Q: What is the target, and where does the binder sit?

A: It is a protein from Actinomycetota containing a type I restriction-modification DNA specificity domain. The site is mostly helical, largely along its C-terminal stretch. All structures and binding outcomes here come from prediction, not measurement.

Q: The target sequence is: MGCRVALGDVCSFYRGASVPRTRMYDKGAYFYIHYGDLYKGFDLHIDVEDPAKPIPYILNNEKIKDSQRLRDQDIVYVLTSETVDDLGHAYLFNNPKDKPAISGTETTIVRVNRRDLVVPAYLNYLMSSPRFIRELRQYTRGMKVFRVHPKDVARIEIDLPQTEVQHQIVSILDAIYAKQQANSKLNGYLAA

The starting design, a 63-residue minibinder, is: SLLSFARQKYNQIIEQDRQFQRQMRRRGRGRRDRRRARRQRRRFIKENNPLLKQLLKFAMMML

The two are predicted to dock like this:
């Protein structure tokens, strides 16, 4: 049986750590998820083990709060943009080996607390959907830099089918996404 | 349903890819043929990848 919930009833929201690019390196203590890198090189998923999309690091001398640490299956959500059409990018954080990672500047961590109701991968697709993005625009603020506050995102209501149905939907979406990514990688190899 | 439609369209694209690969295997195995096969494979991917992107976007519209 499905249900309708506010996001804030099933998720927690945490703000990322602000670290400038001049303190990001090719090696370090923590993976650092910078919003600018997300826009340029990622779509829907962050796979820390993917050598084709390396993630920079920050050193262990950065002042980091525990709330800024990413956990496997967290959603990294970008709620700031220079254009209103570019708000609401969600990226599922895949880190099965639990390597140290920090959510970065202008990112929000969305963490599912009720995994009995919400499959994180399903929510990631839902938050990236055109319908959800339209809801998000109702809360958009700003003139040159557009922003949505996480408290407003928390109030958005979503309809949730049973988690078995969520997994079935995710299975199809993941297959399409994975084939698209594999074709993009193959195209690069064939060009070389 | 969304699931049924998306699965059907995805399977159609995968079957087209399998048929294309079978066709490519019927060509010879020399260097000239391998270069032609690589160019043809790139062209096929270039045509199919936009369709996969559209299918994903369409499926997500139904969420």
């Amino acid at each position: 049986m499905g249900c309708r919930v506010a996001l804030g009833d099933v998720c927690s929201f945490y703000r990322g750590a602000s670290v400038p690019r001049t303190r990001m390196y090719d090696k370090g203590a923590y993976f650092y998820i910078h919003y600018g890198d997300l826009y340029k090189g990622f779509d829907l998923h962050i796979d820390v083990e993917d050598p084709a999309k390396p993630i920079p690091y920050i050193l262990n001398n950065e002042k980091i709060k525990d709330s800024q640490r990413l956990r496997d299956q967290d959603i990294v959500y970008v709620l700031t943009s220079e254009t209103v059409d570019d708000l609401g990018h969600a990226y599922l954080f895949n880190n099965p080996k639990d390597k140290p990672a920090i959510s970065g500047t202008e990112t929000t961590i969305v963490r599912v607390n009720r995994r009995d109701l919400v499959v994180p991968a399903y929510l990631n697709y839902l938050m990236s959907s055109p319908r959800f993005i339209r809801e998000l625009r109702q809360y958009t603020r700003g003139m040159k830099v557009f922003r949505v506050h996480p408290k407003d995102v928390a109030r958005i209501e979503i309809d949730l089918p049973q988690t078995e149905v969520q997994h079935q939907i995710v299975s199809i979406l993941d297959a399409i996404y994975a084939k698209q990514q594999a074709n993009s990688k193959l195209n690069g190899y064939l060009a070389a | 349903s969304l699931l049924s439609f998306a699965r059907q369209k995805y399977n159609q694209i995968i079957e087209q890819d399998r048929q294309f690969q079978r066709q490519m295997r019927r060509r010879g195995r020399g260097r000239r043929d391998r270069r032609r096969a690589r160019r043809q494979r790139r062209r096929f991917i270039k045509e199919n990848n936009p369709l996969l992107k559209q299918l994903l976007k369409f499926a997500m519209m139904m969420l």

The first step is R42W, in the binder's second helix, where the arginine rests against target L190. True or false: the variant would outperform the starting baseline.

A: False, it is predicted to underperform badly. No reliable bound arrangement emerges, perhaps because a bulky ring cannot replace a flexible, polar-tipped chain. R42 stays.

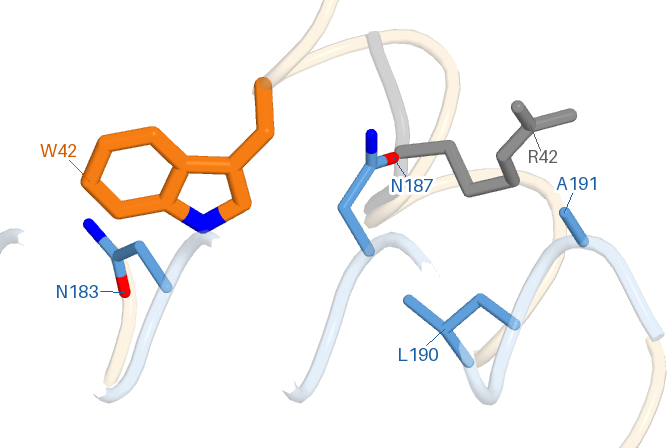
R42W is overlaid on the earlier pose near target N183, N187, L190 and A191, with the old side chain gray, the new one orange and target residues blue. The close-ups each come from a single predicted structure, whose polar contacts are dashed; the text counts only contacts that most of the models share.

Q: Binder K53 lies against target Q180. Is K53E bad news for binding?

A: Yes, very bad news in the prediction, so K53 stays. The binder has no convincing placement. The charge reversal may be responsible, though the lysine has no salt bridge to lose.

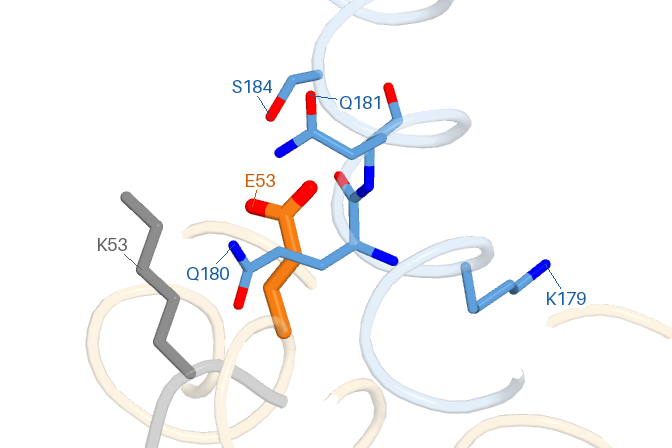
K53E is overlaid on the earlier pose near target K179, Q180, Q181 and S184.

Q: Binder N48, in the second helix, makes no steady target contact. Is binding lost with N48Q?

A: No, predicted binding rises greatly, and this becomes the baseline. Q48 hydrogen-bonds to target N183, probably because the extra methylene brings its amide within reach. Binder N49 also gains a bond to that residue, and binder R41 no longer sits near the like charge of target K179.

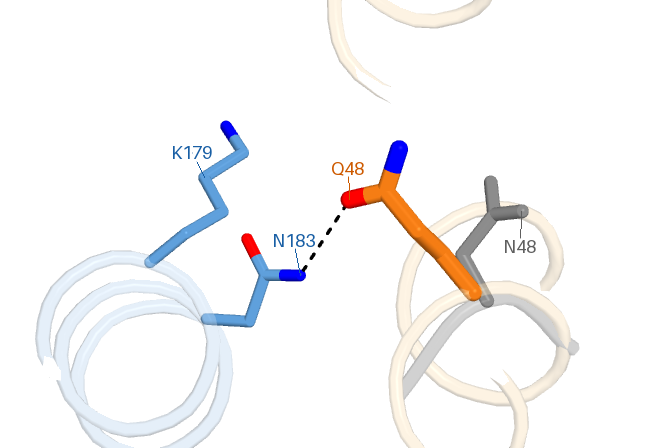
N48Q is shown with target K179 and N183.

Q: Binder K46 only grazes target N187. Is K46N expected to enhance or reduce affinity?

A: Neither is expected, and the baseline stands. N46 hydrogen-bonds to target N187, while binder N49 loses its packing against target Q180, so the changes may cancel.

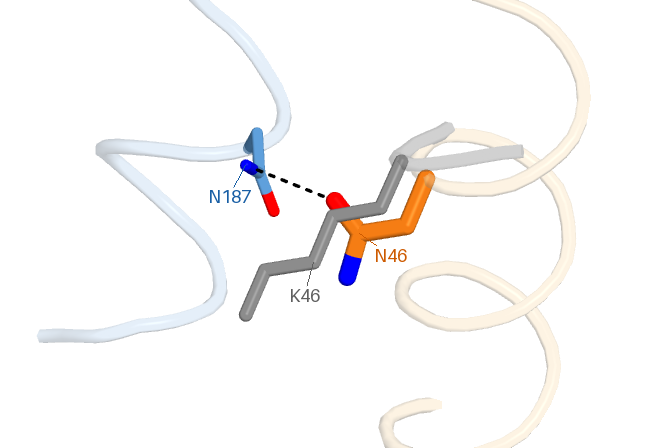
K46N is shown with target N187.

Q: The binder's last residue, L63, nestles against target Y122, Y125, L126 and I169. Should L63A be considered a gain-of-binding variant?

A: No, it loses heavily in predicted binding and is dropped. No dependable pose remains. Alanine is probably too small to cover this hydrophobic patch.

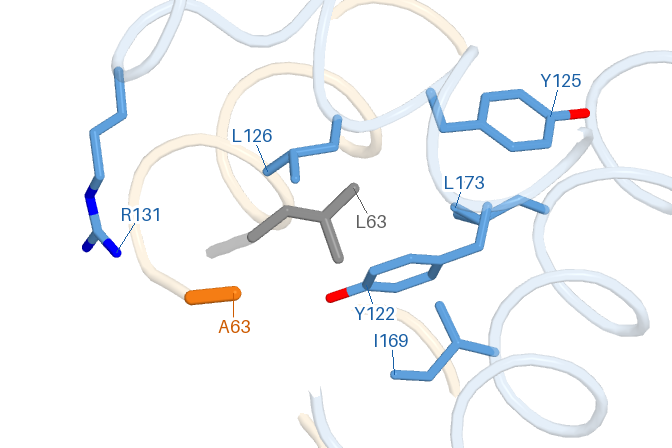
L63A is overlaid on the earlier pose near target Y122, Y125, L126 and I169.

Q: Binder N49 touches target Q180 and hydrogen-bonds to target N183 and S184. What is the verdict on N49L: tighter, looser or the same?

A: Much looser, as modelled, so N49 stays. The pose shifts and the leucine finds no steady contact, likely because its side chain cannot hydrogen-bond to this polar patch.

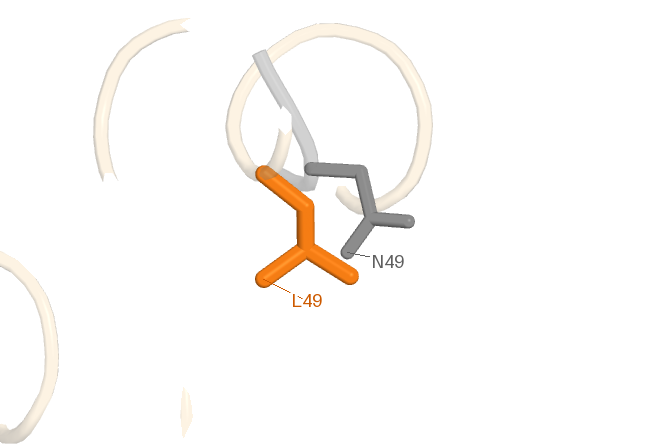
N49L is shown with the old binder overlaid on the new pose and no target residue near enough to draw.

Q: Binder R38 leans on target L190 and hydrogen-bonds to the target backbone at L190 and A192. True or false: R38W would outperform the baseline.

A: False, it is predicted to underperform and is set aside. Tryptophan still touches target L190 but makes neither bond. Its bulk may fit poorly at the target's chain end.

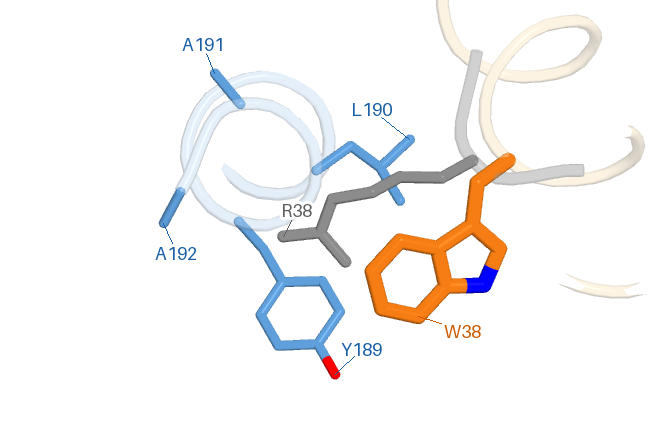
R38W is shown with target Y189, L190, A191 and A192.

Q: I14, in the binder's first helix, contacts target K179. Is I14M bad news?

A: No, it is good news for predicted binding, and joins N48Q in the baseline. Methionine touches the same lysine, while binder R41 loses contact with target L186 and L190. The contacts do not explain the gain.

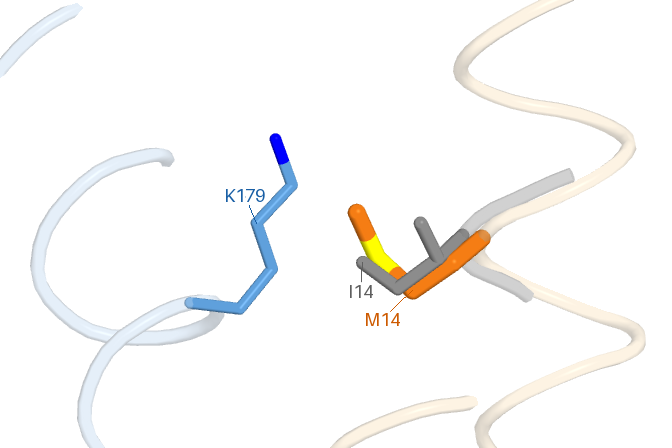
I14M is shown with target K179.

Q: In this baseline, binder R42 hydrogen-bonds to target N187 and lies against target L190 and A191. Is binding lost with R42M?

A: Yes, predicted binding declines sharply, so R42 remains. Methionine keeps the packing but not the bond, and binder N49 loses its bond to target S184. Together with R42W, this suggests that arginine's charged tip matters here.

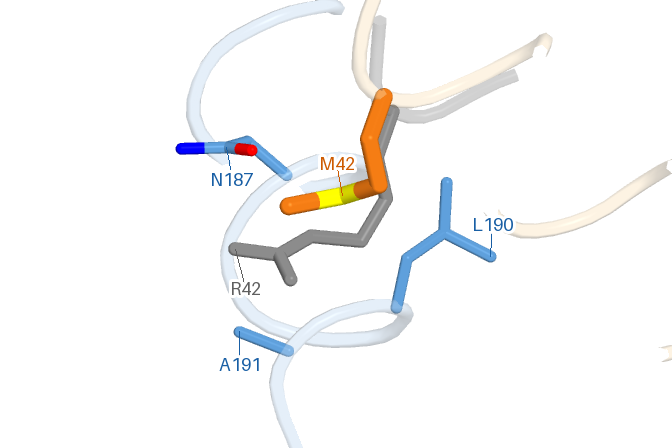
R42M is shown with target N187, L190 and A191.

Q: Binder Q48 hydrogen-bonds to target N183. Is the reversion Q48N expected to enhance or reduce affinity?

A: It is expected to reduce it greatly, and Q48 is kept. Asparagine has no steady contact, which supports the idea that the amide needs glutamine's reach.

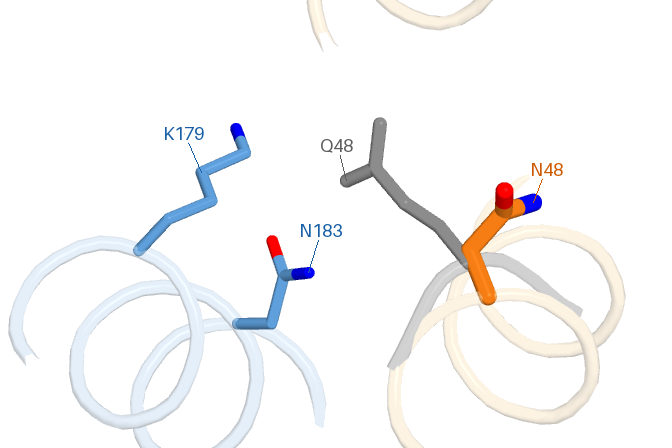
Q48N is shown with target K179 and N183.

Q: L3, early in the binder's first helix, packs against target Q168 and I169. Should L3K count as a gain-of-binding mutation?

A: No, it loses predicted binding, so L3 stays. Lysine keeps both contacts and adds a hydrogen bond to target Q168. Placing a charge beside the target's hydrophobic I169 may cost more than that bond returns.

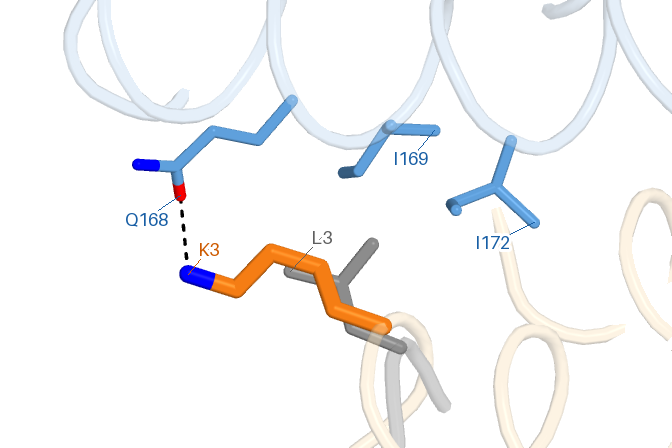
L3K is shown with target Q168, I169 and I172.

Q: L55, in the binder's second helix, sits against target I176. Is binding with L55Q tighter, looser or the same?

A: Looser, by prediction, and the baseline holds. Glutamine has no lasting contact, and binder Y10 and M14 lose touch with target I172 and K179, respectively. A polar amide probably suits this nonpolar surface poorly.

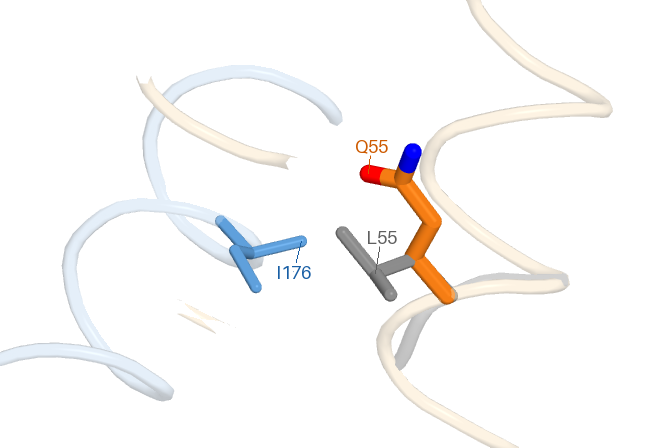
L55Q is shown with target I176.

Q: Binder M61, near the end of that helix, touches target P130. True or false: M61E would outperform the baseline.

A: False, it is predicted to fall far short, so M61 stays. Glutamate still touches the proline, so the contacts do not explain the drop. One possibility is the cost of partly burying a charge.

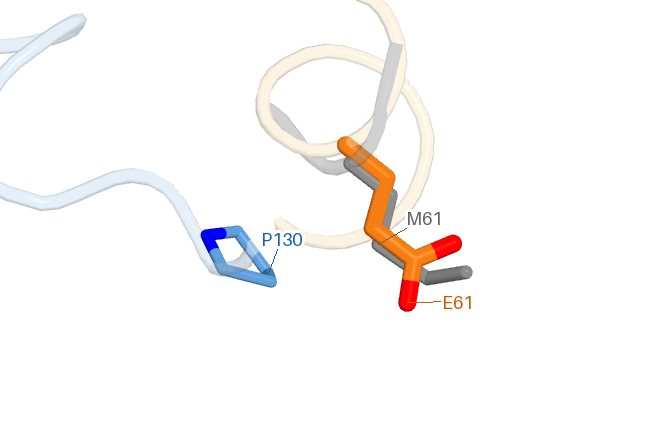
M61E is shown with target P130.

Q: Binder R38 now packs against target L190 and hydrogen-bonds to its backbone. Is R38T bad news?

A: No, the prediction is neither good nor bad, and R38 is retained. Threonine keeps the packing without the bond, and binder R41 regains contact with target L190. The bond therefore seems dispensable, pointing to size or shape as tryptophan's problem.

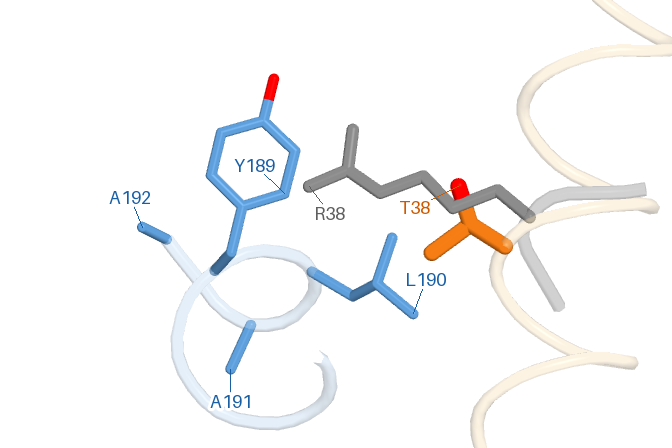
R38T is shown with target Y189, L190, A191 and A192.

Q: Binder N49 hydrogen-bonds to target N183, S184 and the backbone of Q180. Is binding lost with N49Q?

A: No, predicted binding is about the same, and the baseline is unchanged. Glutamine preserves those bonds. Given the leucine result, the amide appears to matter more here than chain length.

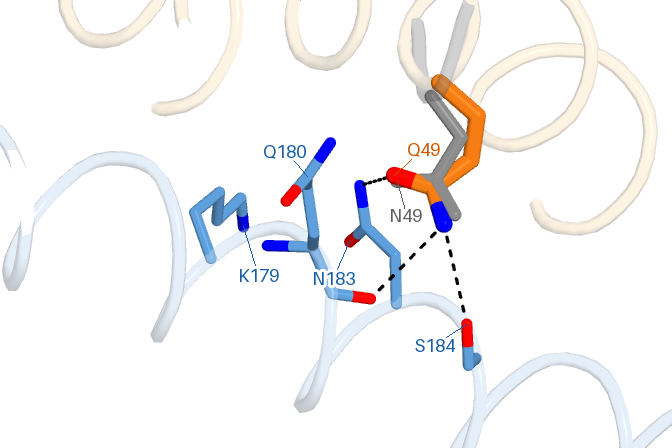
N49Q is shown with target K179, Q180, N183 and S184.

Q: Which design is best overall?

A: N48Q/I14M, which has a confidently modelled interface and is predicted to bind far better than the start. Its sequence is: SLLSFARQKYNQIMEQDRQFQRQMRRRGRGRRDRRRARRQRRRFIKEQNPLLKQLLKFAMMML

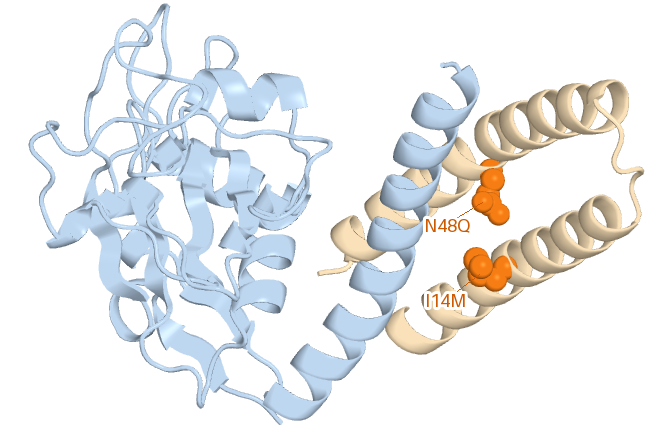
The final complex shows the target in pale blue and the binder in pale orange, with the N48Q/I14M side chains as orange spheres.

Q: What does this target want from a binder?

A: The predictions favor hydrophobic side chains at one end of the site: binder L63 on target Y122, Y125 and L126, binder M61 on target P130, binder L55 on target I176, and binder L3 on target I169. Binder Y10, I45, L52, L56 and M60 add packing, and binder D17 forms a salt bridge with target K179, though no step tests these.

Along the target's polar stretch from Q180 to N187, they favor hydrogen-bonding groups with enough reach: glutamine at binder position 48, either amide at 49 and arginine at 42. They also prefer lysine to glutamate at binder position 53, and methionine to isoleucine at 14.

They disfavor shrinking binder L63, putting charged or polar groups on the hydrophobic contacts, making binder position 42 or 49 nonpolar, and placing tryptophan at 38, where threonine is tolerated. As K46N and L3K show, an extra hydrogen bond does not by itself ensure better predicted binding.